How can an antibody grip a surface where acidic side chains, which are costly to pull out of water, lie beside exposed tryptophans? That is the chemical problem at this site on a BACON domain-containing protein from Cyanophyceae.

Target: MSDQFTFTVTNDTDLAITELWVSVDDEEWLPFTLSDDGIPSGETATIAWAEYTNDSPCEWYISAVFEDESETDSALFNFCEEPALTIG

Starting antibody Fv: VH: QVQLVQSGAEVKKPGSSVKVSCKASGYKKHGLFISWVRQAPGQGLEYLGYINNVFDETNYNDKFKGRVTITADKSTSTAYMELSSLRSEDTAVYYCARFTVLDNHLDIRVWGQGTMVTVSS VL: DVVMTQSPLSLPVTLGQPASISCRSSQSLVSSNGKNYLYWFQQRPGQSPRRLIYKASNRASGVPDRFSGSGSGTDFTLKISRVEAEDVGVYYCMQSFEEILTFGQGTKLEIK

This is the structural model for those sequences.
Amino acid sequence: MSDQFTFTVTNDTDLAITELWVSVDDEEWLPFTLSDDGIPSGETATIAWAEYTNDSPCEWYISAVFEDESETDSALFNFCEEPALTIG
Amino acid sequence: QVQLVQSGAEVKKPGSSVKVSCKASGYKKHGLFISWVRQAPGQGLEYLGYINNVFDETNYNDKFKGRVTITADKSTSTAYMELSSLRSEDTAVYYCARFTVLDNHLDIRVWGQGTMVTVSS
Amino acid sequence: DVVMTQSPLSLPVTLGQPASISCRSSQSLVSSNGKNYLYWFQQRPGQSPRRLIYKASNRASGVPDRFSGSGSGTDFTLKISRVEAEDVGVYYCMQSFEEILTFGQGTKLEIK
């Protein structure tokens, strides 16, 4: 089984995260497929990112959508350092 | 909050076409995941199809035999549904609805206000 | 297509009393992950549908806790523990197990 890039997302808000999106340029966005519960309030999910390689950019914009259909602003995150992010 | 705002009511003759718009407001940076559902007067809900413009995917209910075309304009955050060769049976309220794909299954979460389309001679 | 069948189609209920609506699918809605792709919507008079229950048993955000969903496979139930005047409307089940979504016929809930 080939290794696959993974990172964690901790939801430090009062709302479940239902969508998670990434973009290298803050213009074209790609979604992750989340589990059936999304990322519940206070929980940490591990996200697999098969398309992420050693040649991928380190910095990506992240945005989340919540169960009440609100969304975060775009935030830049460095996946080459510790691949663990907190929303909230 | 995301809101879906649809174009106004239409009165059409049999054999013509109608194009209903559905503008997503409240967030614009993500792809458009829009499905279309109609409801004839006094009747239940009937699925027409969807568009996912991130992966250039569309899906149509075969019941409509190719009369439905669903498109999206990402620059305006607007999806469109066009129904051609209209018949009186197509008289209905047409809803757009945003879905979220969880576990590869559509989860319809936000509905537009509906667009009444009346087909009469 | 997956056929969704609701019963009853008309449901008069006394205020404060429980209500129960059944939905049956022509095929199982359980995927390999054990989840049931069955949804409940409420449509109040003159309004767009509103999501109540997702994946059979999960209450949507902002839905009062008097609403609950249960069931698995082909048989599903929406329950309202104590009916209130604002609950008047039509309730639909929907499946998204298949790519072409289908809805039940609707159950019209009325206060008698």

Binder residues carry H: for the heavy chain or L: for the light chain, and target residues have no prefix. Numbering is sequential along each chain. All structures are computed, and every binding outcome is a prediction drawn from them, not a measurement. Each trial modifies the current lead, the best design so far.

## Trial 1

Problem: H:Thr100, in CDR-H3, rests against Glu19 and hydrogen-bonds to it. Would H:Thr100Asp be worth keeping?

Solution: No, predicted binding declines sharply, and the starting design stays. The variant has no reliable modelled pose, but repulsion between the new carboxylate and Glu19 is a likely cause.

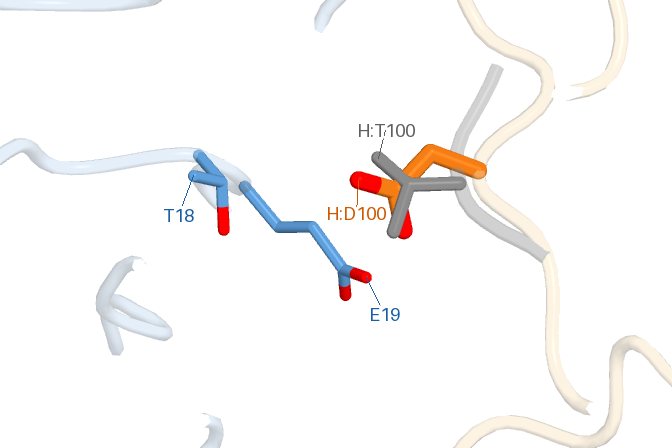
H:Thr100Asp overlaid on the earlier pose near Thr18 and Glu19, with the old side chain gray, the new one orange and target residues blue. Only one of the repeated predictions is pictured each time, with dashes for its possible hydrogen bonds; the text counts only contacts that most of the models share.

## Trial 2

Problem: H:Thr100Arg replaces the same Glu19 partner, L:Ser61Asn alters a contact with Glu67, and L:Tyr54Lys changes a framework residue with no stable contact. Is this a stronger or weaker candidate?

Solution: Weaker, by prediction, and it is dropped. No dependable pose emerges to explain why. Arginine complements Glu19 in charge but may be too large here, and either light-chain substitution could also contribute.

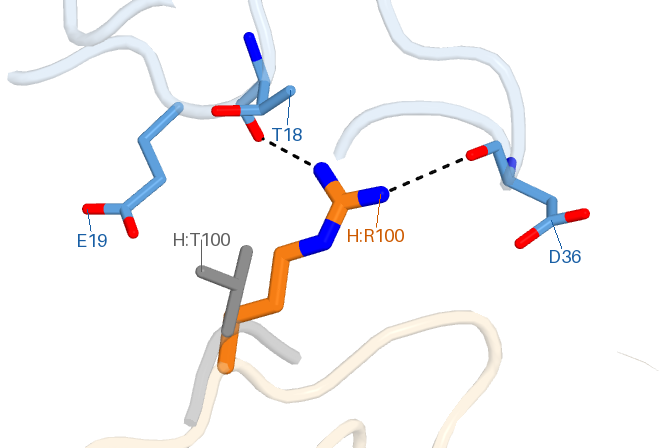
H:Thr100Arg with Thr18, Glu19 and Asp36.

## Trial 3

Problem: H:Leu102, in CDR-H3, lies against Leu34 and Asp36 in a target loop. Say we introduce H:Leu102Phe: gain, loss or no real change?

Solution: A large predicted gain, making this the current lead. Phenylalanine keeps both contacts and reaches Thr18 and Asp37. L:Tyr54 also meets Asp37, although L:Lys35 loses its salt bridge to Asp36. The broad ring probably covers the loop more fully than leucine can.

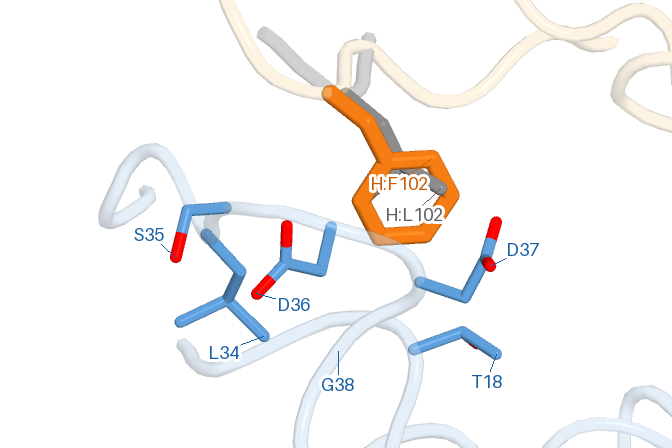
H:Leu102Phe with Thr18 and the loop from Leu34 to Gly38.

## Trial 4

Problem: In CDR-H1, H:Lys29 touches Trp29, Asp73 and Ser74, while H:His30 touches Trp21 and Trp29 and hydrogen-bonds to Ser63 and Glu71. In CDR-H3, H:Val101 grazes Leu34. Do H:Lys29Arg, H:His30Trp and H:Val101Ala make a tighter or looser binder?

Solution: Looser in the model, so the current lead stands. H:Arg29 hydrogen-bonds to Ser63 and the Thr72 backbone, but H:Trp30 gives up Trp29 and Ser63, and H:Ala101 makes no lasting contact. Tryptophan may fit poorly here, though its effect is not isolated.

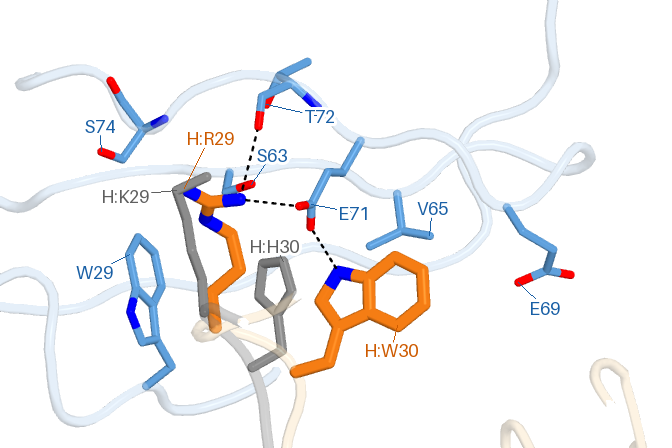
H:Lys29Arg and H:His30Trp with Trp29, Ser63, Glu71 and Thr72.

## Trial 5

Problem: L:Ser31, in CDR-L1, has no consistent contact with the target. Would L:Ser31Asn be worth adopting?

Solution: Not especially; predicted binding barely changes, and serine stays. Asparagine also finds no partner, presumably because the target is out of reach in this pose.

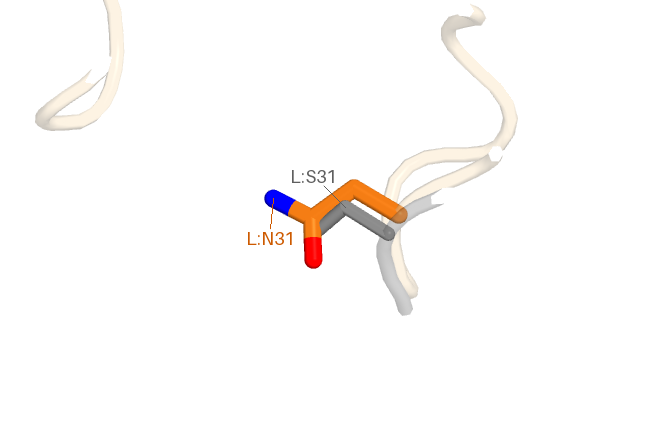
L:Ser31Asn, with no target residue close enough to draw.

## Trial 6

Problem: In CDR-H3, H:Phe99 has no stable contact, while H:Asp103 touches Ser35 and hydrogen-bonds to the Asp36 backbone, close to that residue's negative charge. Do H:Phe99Tyr and H:Asp103Glu give a stronger or weaker candidate?

Solution: Neither; it is predicted to be equivalent and is not kept. H:Tyr99 only brushes Glu19. H:Glu103 retains both the backbone bond and the nearby like charge, which probably leaves the balance much as it was.

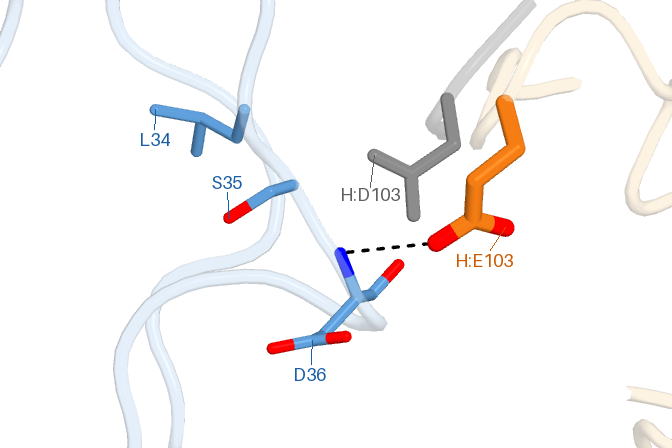
H:Asp103Glu with Leu34, Ser35 and Asp36.

## Trial 7

Problem: H:His30Arg replaces the histidine contacting Trp21, Trp29, Ser63 and Glu71. H:Asp103Glu lengthens the acid beside Ser35 and Asp36, and L:Tyr37Leu changes a CDR-L1 residue with no regular partner. Gain, loss or no real change?

Solution: A predicted gain, and all three enter the current lead. H:Arg30 lies against Trp21 and Val65 and forms a salt bridge with Glu71. H:Glu103 now bonds backbone to backbone with Leu34, away from the charge of Asp36, which accepts hydrogen bonds from H:Asn104. Better charge pairing in both places plausibly helps, but no single substitution can take the credit.

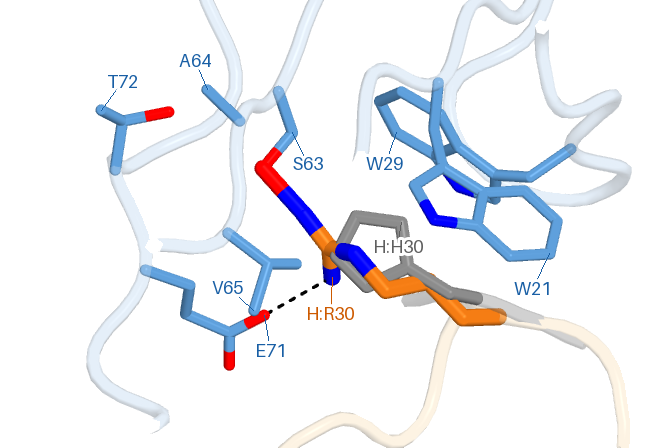
H:His30Arg with Trp21, Trp29, Ser63, Val65 and Glu71.

## Trial 8

Problem: H:Arg30 pairs with Glu71, H:Val54 in CDR-H2 touches Trp21 and Pro31, and L:Lys35 in CDR-L1 forms a salt bridge with Asp37. Is binding tighter or looser with H:Arg30Trp, H:Val54Ile and L:Lys35Tyr?

Solution: Much looser, as computed, so none is kept. H:Trp30 touches only Glu71, H:Ile54 preserves the valine's contacts, and L:Tyr35 hydrogen-bonds to Asp37. Losing both salt bridges, along with the arginine's packing against Trp21 and Val65, is a likely cause.

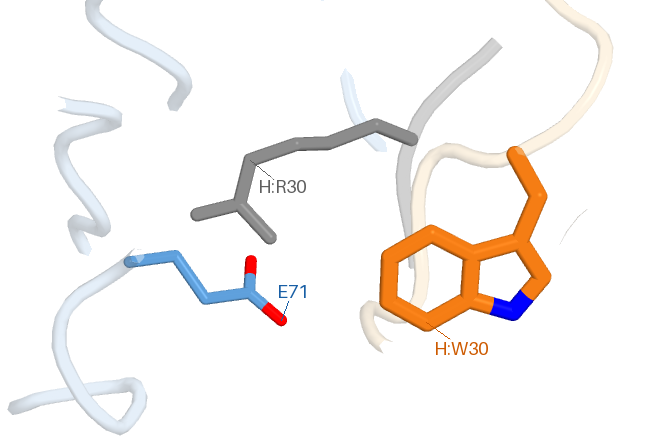
H:Arg30Trp beside Glu71, with the old binder overlaid on the new pose.

## Trial 9

Problem: H:Arg98, in CDR-H3, forms a salt bridge with Glu19, and H:Glu103 contacts Leu34 and Ser35. Would H:Arg98Leu with H:Glu103Lys be worth keeping?

Solution: No, modelled binding falls steeply. H:Lys103 keeps the glutamate's contacts, whereas H:Leu98 no longer engages the target. The missing bridge to Glu19 is the likelier cause, although the charge reversal may matter too.

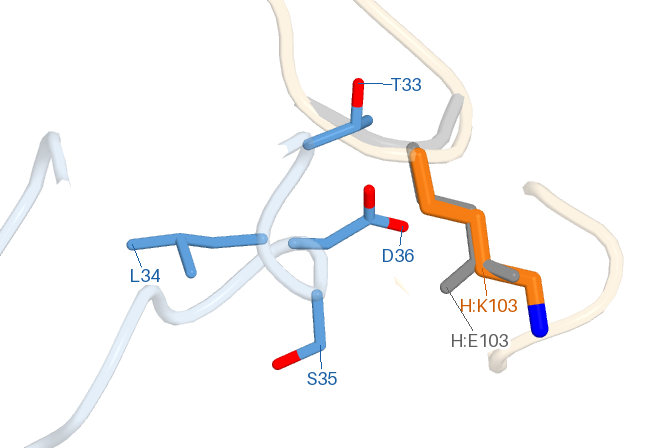
H:Glu103Lys with Thr33, Leu34, Ser35 and Asp36.

## Trial 10

Problem: In CDR-H1, H:Tyr27 grazes Glu71 and H:Phe33 rests on Trp21. In CDR-H3, H:Asn104 hydrogen-bonds to Asp36 through both backbone and side chain. Do H:Tyr27Phe, H:Phe33Leu and H:Asn104Pro give a stronger or weaker candidate?

Solution: Weaker, the prediction suggests, and the current lead holds. H:Leu33 scarcely reaches Trp21, and the other new residues make no stable contact. Proline has neither a backbone NH nor a side-chain donor, so lost bonds to Asp36 may add to the cost of thinner packing.

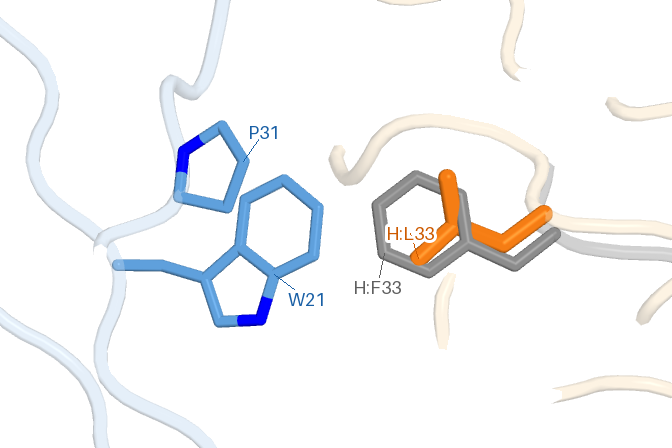
H:Phe33Leu with Trp21 and Pro31.

## Trial 11

Problem: H:Lys28, in CDR-H1, has no lasting contact, while L:Ser31 now just reaches Asp36. Say we introduce H:Lys28Ala and L:Ser31Asn: gain, loss or no real change?

Solution: A computed gain, and both join the current lead. L:Asn31 hydrogen-bonds to Asp36. H:Ala28 stays off the target, but its neighbour H:Tyr27 gains contact with Val65 and a hydrogen bond to Glu69. The asparagine made no difference in trial 5, so intervening changes may have brought Asp36 within reach, or the alanine may help indirectly.

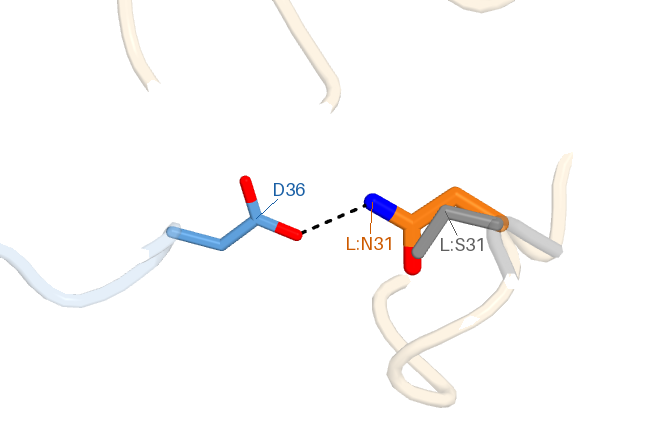
L:Ser31Asn with Asp36.

## Trial 12

Problem: H:Val54 touches Trp21 and Pro31, H:Glu103 bonds to the Leu34 backbone, and H:His105 in CDR-H3 hydrogen-bonds to Asp36. Is binding tighter or looser with H:Val54Pro, H:Glu103Asp and H:His105Tyr?

Solution: Far looser by prediction, and the variant is discarded. H:Pro54 and H:Asp103 keep the earlier contacts, but H:Tyr105 bonds to the backbone of Asp36 instead of its side chain, and H:Asn104 loses its backbone bond to Asp36. A disturbed network around this acid may be responsible, though proline could also strain CDR-H2.

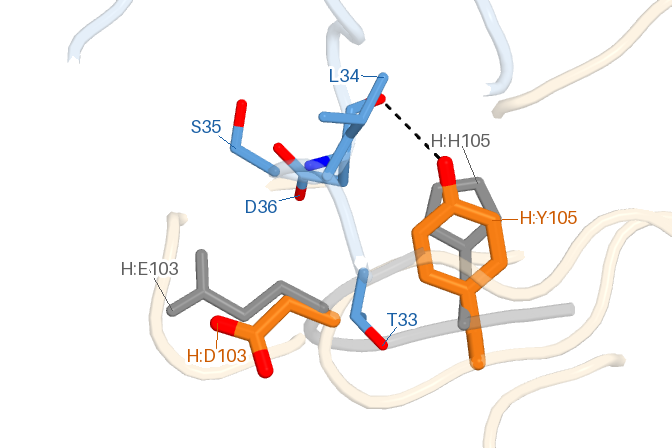
H:Glu103Asp and H:His105Tyr with Thr33, Leu34, Ser35 and Asp36.

## Trial 13

Problem: H:Phe33 sets its ring against Trp21. Would H:Phe33Val alone be worth adopting?

Solution: No, predicted binding declines. Valine loses the contact with no other change evident, suggesting that it is too short to cover the tryptophan and that this packing contributes to the interface.

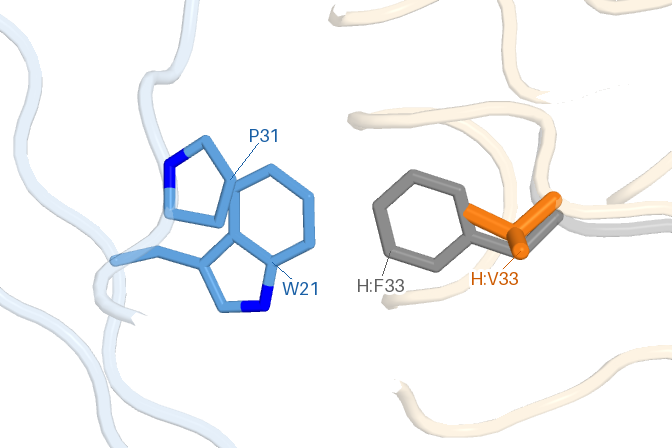
H:Phe33Val with Trp21 and Pro31.

## Trial 14

Problem: H:Phe33 touches Trp21, L:Asn31 hydrogen-bonds to Asp36, and L:Lys35 pairs with Asp37. Do H:Phe33Ile, L:Asn31Ile and L:Lys35Tyr give a stronger or weaker candidate?

Solution: Neither; expected binding is about equal, and the current lead stays. H:Ile33 loses Trp21 and L:Ile31 only skims Asp36, while L:Tyr35 lies across Asp36 and Asp37 and hydrogen-bonds to the latter. The tyrosine may offset the losses, which would point to the heavy-chain substitutions as the trouble in trial 8.

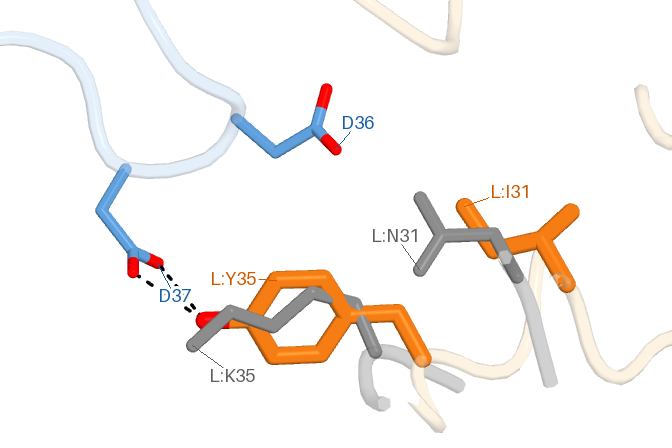
L:Lys35Tyr and L:Asn31Ile with Asp36 and Asp37.

## Trial 15

Problem: H:Gly31, in CDR-H1, makes glancing contact with Trp21. Does H:Gly31Tyr bring a gain, a loss or no real change?

Solution: A predicted loss, so glycine stays. Tyrosine adds packing against Glu28 and Trp29, while H:Arg109 loses its packing against Glu67. These contacts do not clearly explain the result; the loop may need glycine's small size or backbone freedom.

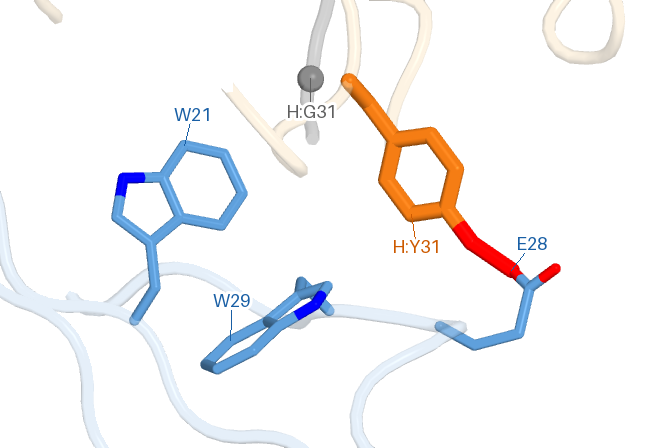
H:Gly31Tyr with Trp21, Glu28 and Trp29.

## What the target wants

The best design overall comes from trial 11 and is predicted to bind far better than the start, with a confidently modelled interface. It carries H:Lys28Ala, H:His30Arg, H:Leu102Phe, H:Asp103Glu, L:Ser31Asn and L:Tyr37Leu.

Final design: VH: QVQLVQSGAEVKKPGSSVKVSCKASGYAKRGLFISWVRQAPGQGLEYLGYINNVFDETNYNDKFKGRVTITADKSTSTAYMELSSLRSEDTAVYYCARFTVFENHLDIRVWGQGTMVTVSS VL: DVVMTQSPLSLPVTLGQPASISCRSSQSLVNSNGKNLLYWFQQRPGQSPRRLIYKASNRASGVPDRFSGSGSGTDFTLKISRVEAEDVGVYYCMQSFEEILTFGQGTKLEIK

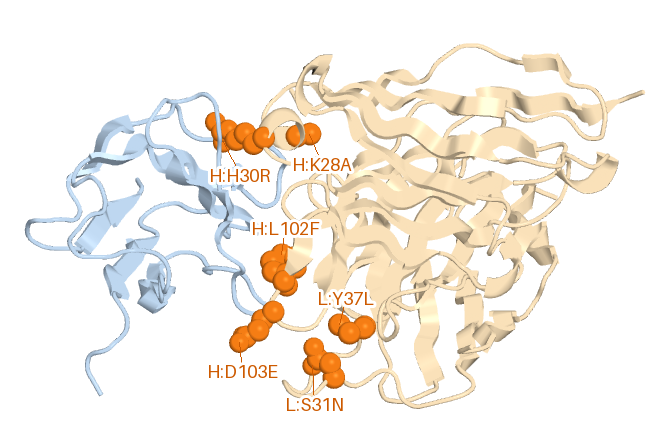
The final complex, with the target pale blue, the binder pale orange and side chains that differ from the start as orange spheres.

The predictions favor aromatic rings at two places, each supported by a single substitution: H:Phe102 against Thr18 and the loop from Leu34 to Gly38, and H:Phe33 against Trp21.

They also favor cations or hydrogen-bond donors facing the target's acids, though this evidence comes mostly from combined substitutions. H:Arg30 pairs with Glu71, H:Arg98 and the small, neutral H:Thr100 engage Glu19, and H:Asn104, H:His105 and L:Asn31 surround Asp36. Salt bridges from H:Arg109 to Glu69, H:Lys74 to Glu28 and L:Lys55 to Asp37 fit this pattern but are untested.

The predictions argue against an acid facing Glu19, valine in place of H:Phe33 and tyrosine in place of H:Gly31. More tentatively, they disfavor tryptophan in place of H:Arg30, removing H:Arg98 and disturbing the heavy-chain donors around Asp36. Added bulk or positive charge appears useful only where it fits and leaves the neighbouring polar contacts intact.